Client: The target is ribosomal silencing factor RsfS from a Clostridiales bacterium: MNEAISRGYNDNEQYAKLPSLSGTSPQELAEALRDILDQKKGRDIRVLFVADKTPIADYFVLCTGTSTTQIKGLTDELEYRTGLRGLPPLVIEGRGNGSWVLLDFGSVIVHIFSQQAREFYNLDKLYGPAEAENITETDTKAEETK

The starting antibody Fv, numbered sequentially along each chain, is: VH: QVQLQQSGPGLVKPSGTLSLTCAVSGASITDIHEWSWVRQSPGRGLEWIGGIMIGGITNYSPSLKSRVTMSVDQPKNQFSLHLTSVTAADTAVYYCARVDDYALYWGQGTLVTVSS VL: DIQLTQSPSSLSVSVGDRVTITCRASQAISKFLAWYQQKPGKAPKLLLYAVSTLESGVPSRFSGSGSGTDFTLTISSLQPEDFATYYCQHGGLETFFGGGTKVEIK

Co-folded model of the target and the binder:
Amino acid sequence: MNEAISRGYNDNEQYAKLPSLSGTSPQELAEALRDILDQKKGRDIRVLFVADKTPIADYFVLCTGTSTTQIKGLTDELEYRTGLRGLPPLVIEGRGNGSWVLLDFGSVIVHIFSQQAREFYNLDKLYGPAEAENITETDTKAEETK
Amino acid sequence: QVQLQQSGPGLVKPSGTLSLTCAVSGASITDIHEWSWVRQSPGRGLEWIGGIMIGGITNYSPSLKSRVTMSVDQPKNQFSLHLTSVTAADTAVYYCARVDDYALYWGQGTLVTVSS
Amino acid sequence: DIQLTQSPSSLSVSVGDRVTITCRASQAISKFLAWYQQKPGKAPKLLLYAVSTLESGVPSRFSGSGSGTDFTLTISSLQPEDFATYYCQHGGLETFFGGGTKVEIK
Repeated sequence: MNEAISRGYNDNEQYAKLPSLSGTSPQELAEALRDILDQKKGRDIRVLFVADKTPIADYFVLCTGTSTTQIKGLTDELEYRTGLRGLPPLVIEGRGNGSWVLLDFGSVIVHIFSQQAREFYNLDKLYGPAEAENITETDTKAEETK
Repeated sequence: QVQLQQSGPGLVKPSGTLSLTCAVSGASITDIHEWSWVRQSPGRGLEWIGGIMIGGITNYSPSLKSRVTMSVDQPKNQFSLHLTSVTAADTAVYYCARVDDYALYWGQGTLVTVSS
Repeated sequence: DIQLTQSPSSLSVSVGDRVTITCRASQAISKFLAWYQQKPGKAPKLLLYAVSTLESGVPSRFSGSGSGTDFTLTISSLQPEDFATYYCQHGGLETFFGGGTKVEIK
């Protein structure tokens, strides 16, 4: 008999005893989300403070998935573990996309990208330290085709 | 100030392809990470068609996904919409838009009529 | 899919009236909610984004509020130029619009 080894039973004992996420600071929430992604082997995980750059959130958490299967797994794990801790995502978008999934936790937005989407979209540069607002690197280098 | 100028035919025959282009001025198209198309008709109101991020990552409305293609032409500083197999139900004013903070800054609109 | 239901679909009001327009989402959404004003023959114009952030150049008589599923656009004292149709929008990776609210002169 394989009682206790089911994910639901073991996870309830392990994760349900952790502090609720619903009352945590935006920074504490962002770090908890980062920890979940790291434990699930997400790559290139970054926590960016963005409250001084956009009214949309206080933090972005960026993560790269190595496959469509992993991107789905990362998404499902975030939803599952945050739900057990009292703060399921408000919205998940792009689940069937395979390239980019957005999870909105209120004060924190998680972006999970394929490697190609991560490199091209470059949210790290747009919202990272020393980033210019909404006007990107290309404006200063590309004096266009003329 | 970023400005959007739409172009393309205002009349398309049924079963044909609707093709519109939005030229961006006042900034490089790569300065903004997402561009969008929306249409408006009396029967459907405002309907999001899809969005394209710089580098070609697209997200299309599920109801139109099988007929829609969007692209960015960086050298020309413009982005485009193609909608295939059009019918009279596709008659609408089509808008291109810049996306910023999940909100839209709209072009002038182009009425496209699908008529035989 | 998220559906946005605006109410009322139209209203007749006078200059100086306080106008309230609601937008209800079919499920809880975050602060990716914007409001637009559209006049006949013109493109929609952004009024507010992130629920309550006023776009540059928009008069302070416009305000927004709400969370979860219920959101509100308020015009504190209607002016003659405010007769228009108003739309709410939720924008994440996919974008959804409300059906519009036409504000007409009484």

Consultant: All structures and binding effects here are computational predictions, not experimental measurements.

Client: What does HC I54->K do?

Consultant: Predicted affinity falls. HC I54, in CDR-H2, only grazes target F120, and with lysine the complex cannot be placed reliably. A charge may be unwelcome beside that aromatic ring. The starting design remains the baseline.

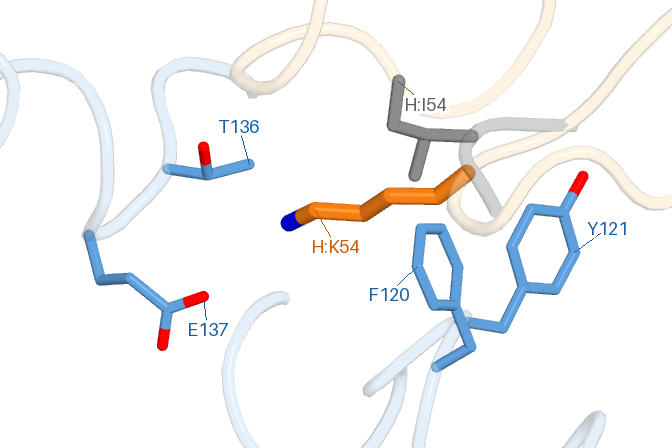
HC I54->K, overlaid on the earlier pose near target F120 and Y121, with the old side chain gray, the new one orange and target residues blue. In every panel, a dashed line is a polar contact in that particular model; the text counts only contacts that most of the models share.

Client: And HC D31->G + HC I57->L + LC L93->F?

Consultant: The ranking hardly moves, so the baseline stays. HC 31 has no lasting contact either way. As the pose shifts, HC 57 moves from target A117 to F120. LC 93 gives up target E93 and L102, keeps W100 and reaches N97, while HC Y102 also meets W100. Gains and losses may cancel.

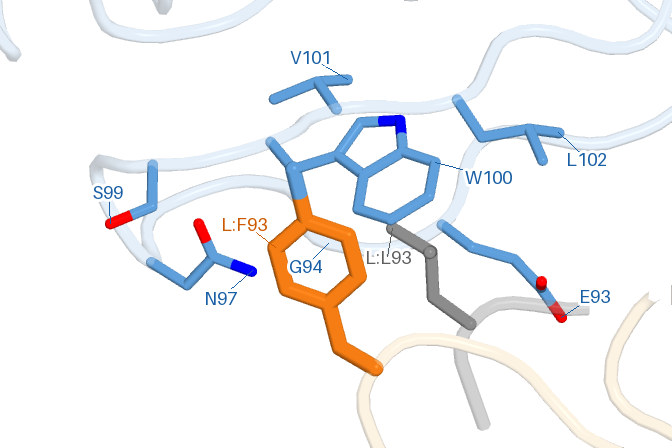
LC L93->F with target E93, N97, W100 and L102.

Client: How does HC S28->G + HC T30->I + HC D31->T fare?

Consultant: It is predicted to be severely damaging and is dropped. None of these CDR-H1 residues steadily touches the target in the baseline, and the mutant has no dependable pose, so contacts don't explain the result.

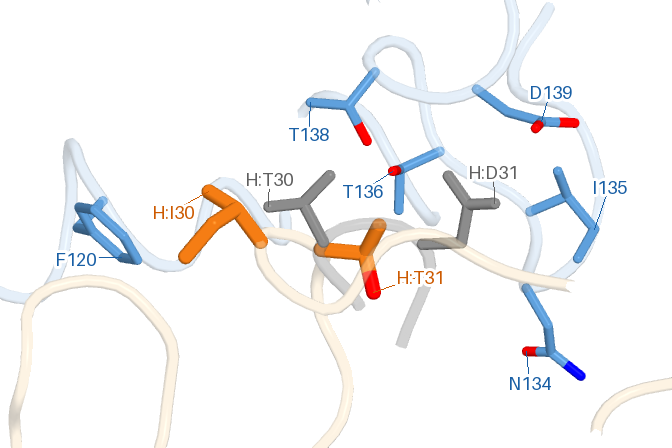
HC T30->I + HC D31->T, overlaid on the earlier pose near target F120, I135 and T136.

Client: What about HC H33->N + HC I54->L + LC F32->L?

Consultant: Predicted affinity rises, making this the baseline. HC 33 moves from target L126 to Y121, HC L54 settles against F120, and the smaller LC L32 keeps I56 and I109 but leaves L102.

In the shifted pose, HC M53 reaches target A117, and hydrogen bonds link HC Y102 to target H111 and the HC T58 backbone to target N97. LC S30 leaves target D104, and LC K31 loses its bonds to the target backbone at I56 and G106. A better heavy-chain fit may outweigh those losses, but no single change can take the credit.

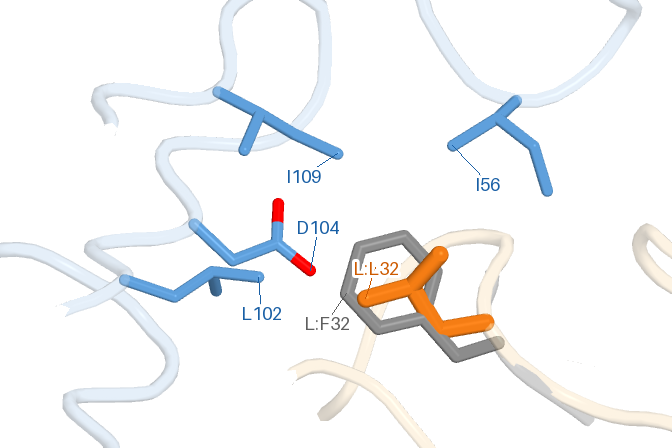
LC F32->L with target I56, L102, D104 and I109.

Client: Take HC L54->I + HC Y102->I + LC L93->I.

Consultant: That ranks far worse, with no reliable pose, and is discarded. In the baseline, HC L54 contacts target F120, HC Y102 meets I56 and H111, and LC L93 rests against E93, W100, V101 and L102. Isoleucine cannot supply tyrosine's hydrogen bond to H111, and its early branching might suit the leucine sites poorly.

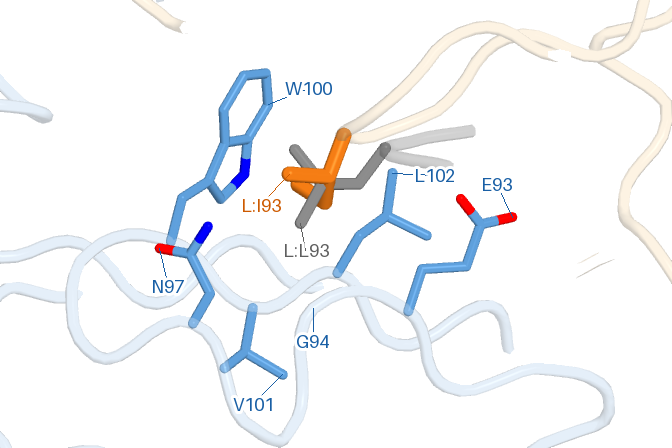
LC L93->I with target E93, W100, V101 and L102.

Client: What happens with HC N33->L + HC M53->A + HC D101->Q?

Consultant: They are predicted to be tolerated, without gain, so the baseline holds. HC L33 adds target L123 to its Y121 contact, whereas HC A53 keeps Y121 but loses W100 and A117. HC Q101 still hydrogen-bonds to target T54, exchanging Y127 and I56 for a bond to the K53 backbone. The HC T58 bond and LC L32's contact with target I109 disappear. Apparently the set compensates for a shortened methionine.

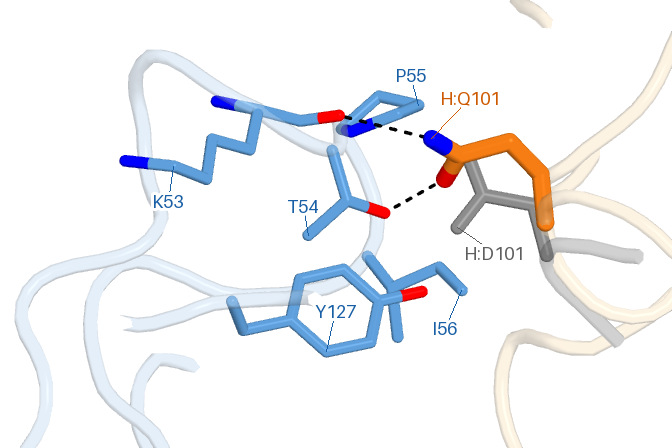
HC D101->Q with target K53, T54, I56 and Y127.

Client: And HC L54->G alone?

Consultant: Predicted affinity is about level, and leucine stays. Glycine loses the contact with target F120, and HC T58 loses its bond to N97, while LC A50 gains target I56. The leucine's contact therefore seems dispensable.

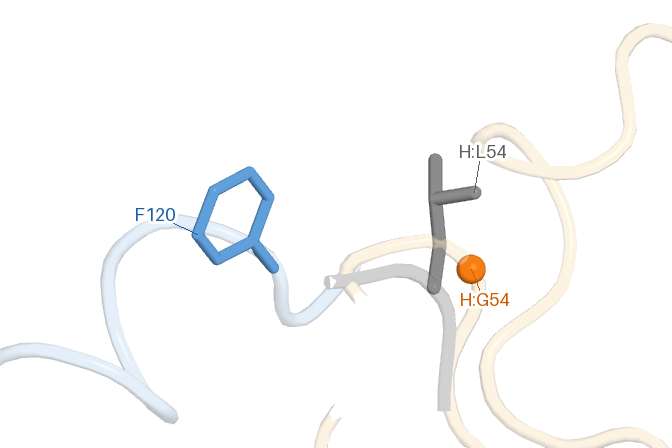
HC L54->G beside target F120.

Client: What does HC Y102->N give?

Consultant: It is predicted to destabilize the complex greatly and is rejected. This CDR-H3 tyrosine lies against target I56 and H111 and hydrogen-bonds to the histidine. Asparagine yields no trustworthy pose; it can form hydrogen bonds, but probably lacks the reach and ring surface needed here.

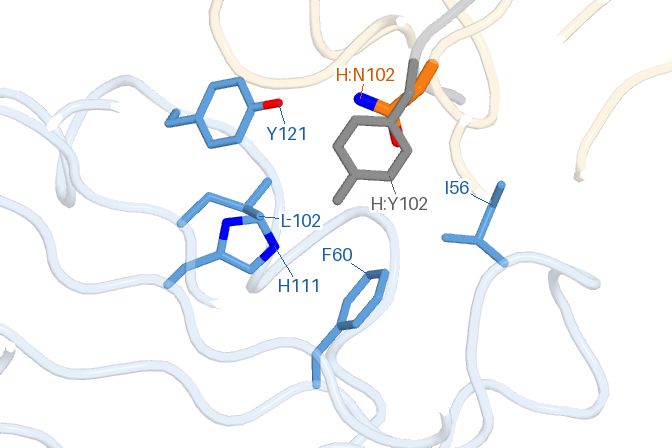
HC Y102->N with target I56, F60, L102 and H111.

Client: How about HC I57->T + HC D101->Y + LC E94->H?

Consultant: Predicted affinity falls sharply, so none is kept. In the baseline, HC I57 touches target Q116 and A117, HC D101 hydrogen-bonds to T54 and Y127, and the LC E94 backbone bonds to target E93. The mutant's pose is unresolved. Tyrosine might crowd a site that accepts aspartate or glutamine, though the other changes could be responsible.

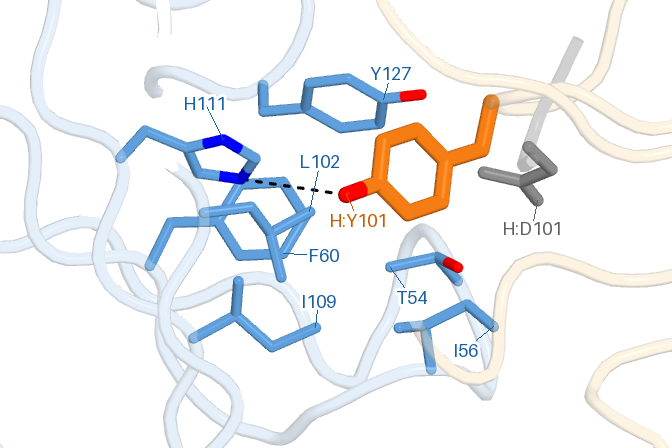
HC D101->Y with target T54, I56, H111 and Y127.

Client: And LC F96->R?

Consultant: This is predicted to be advantageous and becomes the baseline. The CDR-L3 phenylalanine only brushes target E93, whereas arginine forms a salt bridge with it. That charge pairing plausibly outweighs losing LC H90's hydrogen bond to E93 and LC I29's contact with target V91. HC Y102 also gains target L102, and LC A50 gains I56.

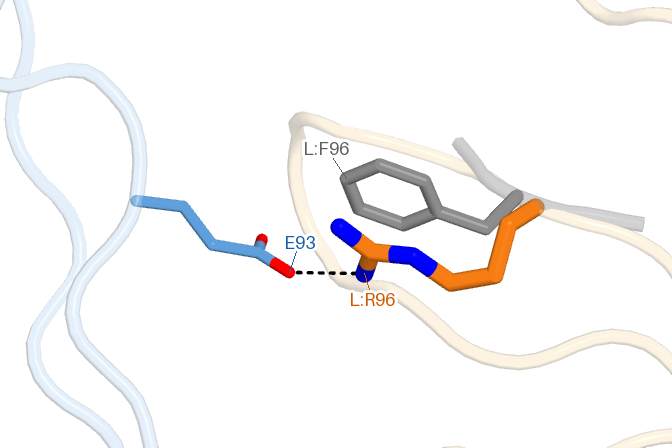
LC F96->R beside target E93.

Client: What comes of HC L54->I + HC I57->M + LC I29->P?

Consultant: The mutant ranks much worse and is set aside, with no dependable pose. Beforehand, HC L54 meets target F120, HC I57 contacts S99, W100 and A117, and LC I29 skims L90 and V91. Proline could distort CDR-L1, and methionine might fit less snugly. Isoleucine at HC 54 is hard to blame alone, since the starting design has it.

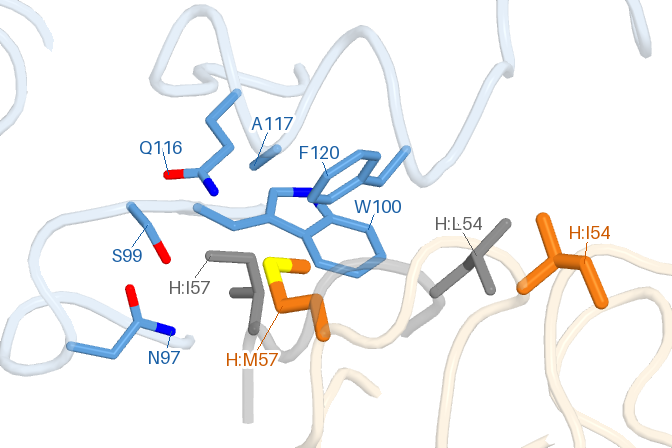
HC L54->I + HC I57->M with target S99, W100, A117 and F120.

Client: What about HC L54->Y + LC L33->F + LC T95->F?

Consultant: Together they are predicted to stabilize the complex and form the new baseline. HC Y54 keeps the contact with target F120, now pairing aromatic side chains. Neither LC position steadily touches the target before or after, so any contribution is probably indirect.

HC N33 switches its hydrogen bond from the backbone of target N122 to that of Y121, and LC L32 gains target L102 and D104. HC G55 loses a backbone bond to target Q116, and HC D101 leaves I56. Which change drives the gain is unclear.

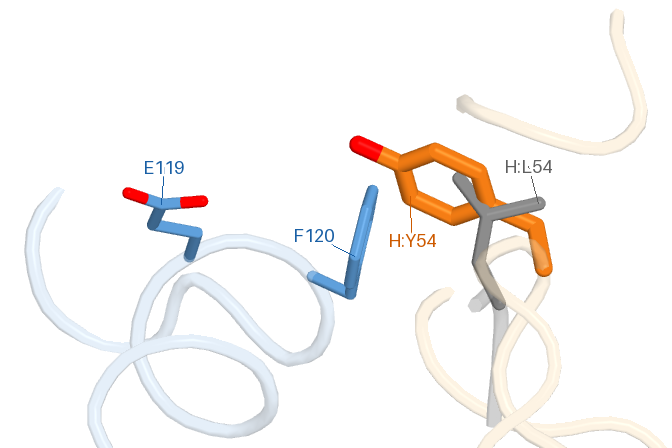
HC L54->Y with target E119 and F120.

Client: How does LC K31->D do?

Consultant: It is predicted to be highly damaging, so lysine stays. This CDR-L1 residue hydrogen-bonds to the backbone of target P55 and leans against I56. Aspartate leaves no reliable pose, perhaps because it is short and its side chain cannot donate that bond.

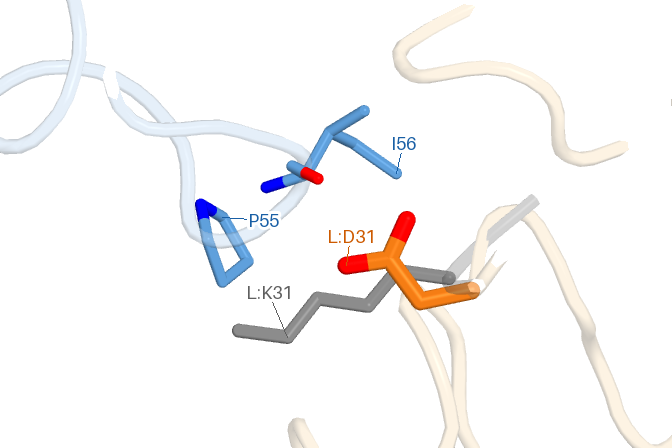
LC K31->D, overlaid on the earlier pose beside target P55 and I56.

Client: And LC S30->G?

Consultant: It ranks better and is carried forward. Serine's hydrogen bond to target D104 goes, with glycine only grazing L90 and D104. LC I29 regains target V91, but HC E34 loses target W100, LC K31 loses I56 and LC L32 loses D104. The contacts don't readily explain the gain; glycine may let the loop relax.

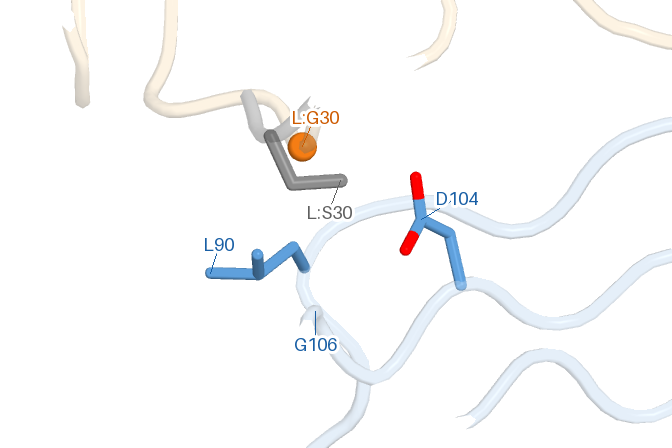
LC S30->G with target L90, D104 and G106.

Client: What about LC A50->E + LC T53->E + LC L93->A?

Consultant: Predicted affinity falls steeply, the pose becomes uncertain, and the baseline is unchanged. LC A50 and T53, in CDR-L2, sit against target P55, with A50 also touching I56. Glutamates would put charge on that nonpolar patch, while alanine at LC 93 would offer less surface to target W100 and L102. Either could matter.

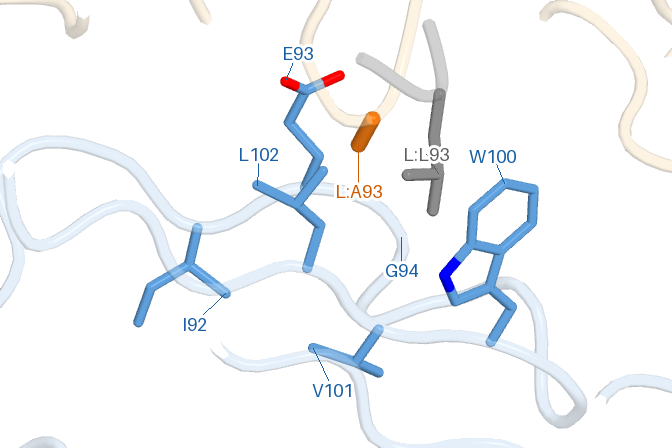
LC L93->A, overlaid on the earlier pose near target E93, W100 and L102.

Client: And HC G55->H + LC A28->V + LC L93->F?

Consultant: That ranks worse and is not kept. HC H55 contacts target F120 more fully than glycine, while LC 28 still only brushes L90 and V91. LC F93 keeps its backbone bond to target E93 and its W100 and L102 contacts, and extends to H111, F113 and Y121. LC E94 gains packing with target E93, but HC Y102 loses its packing with H111. The larger ring may compete with that tyrosine, although this change isn't isolated.

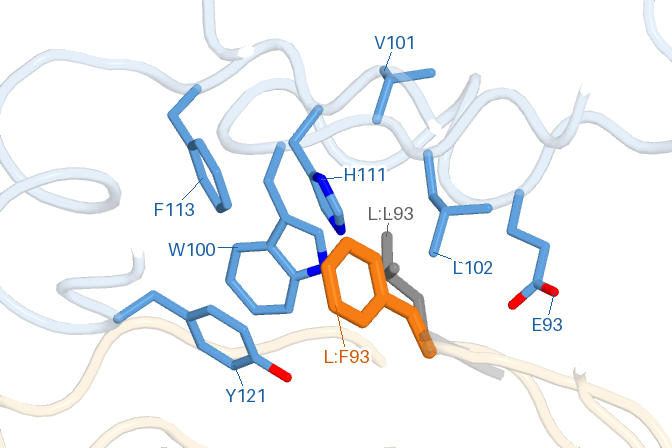
LC L93->F with target W100, L102, H111, F113 and Y121.

Client: Which design is best overall?

Consultant: The one carrying HC H33->N + HC I54->Y + LC S30->G + LC F32->L + LC L33->F + LC T95->F + LC F96->R. It ranks far better than the start, with a confidently predicted interface: VH: QVQLQQSGPGLVKPSGTLSLTCAVSGASITDINEWSWVRQSPGRGLEWIGGIMYGGITNYSPSLKSRVTMSVDQPKNQFSLHLTSVTAADTAVYYCARVDDYALYWGQGTLVTVSS VL: DIQLTQSPSSLSVSVGDRVTITCRASQAIGKLFAWYQQKPGKAPKLLLYAVSTLESGVPSRFSGSGSGTDFTLTISSLQPEDFATYYCQHGGLEFRFGGGTKVEIK

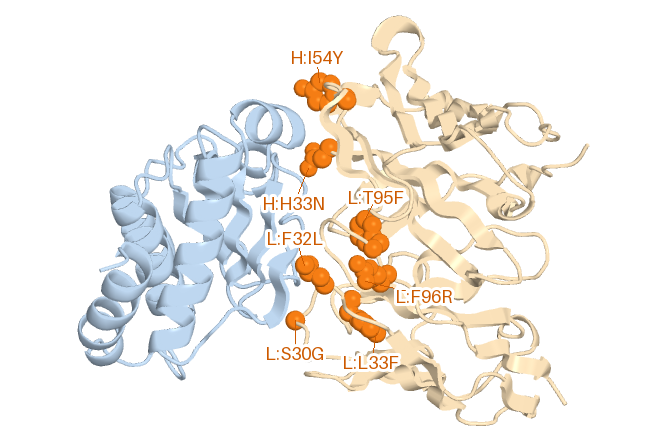
The final complex, with the target pale blue, the binder pale orange and side chains that differ from the start as orange spheres.

Client: So what does this target want from a binder?

Consultant: The predictions favor tyrosine at HC 102, against target I56, F60 and H111, and lysine at LC 31, bonding to the P55 backbone. Single changes support both. They also favor glycine at LC 30 and arginine at LC 96, although the arginine's salt bridge is not among the final modelled contacts, where CDR-L3 backbone bonds hold target E93.

Evidence from combined changes is less certain. It points to leucines at LC 32 and LC 93 around target L102, nonpolar HC M53 and I57 near target A117, and a hydrogen-bonding side chain at HC 101 for target T54. HC N33 engages target Y121, and HC Y54 meets F120, though that position is fairly permissive.

The predictions disfavor lysine at HC 54, asparagine at HC 102 and aspartate at LC 31. More tentatively, they argue against glutamates beside target P55, tyrosine at HC 101, proline at LC 29 and replacing LC L93.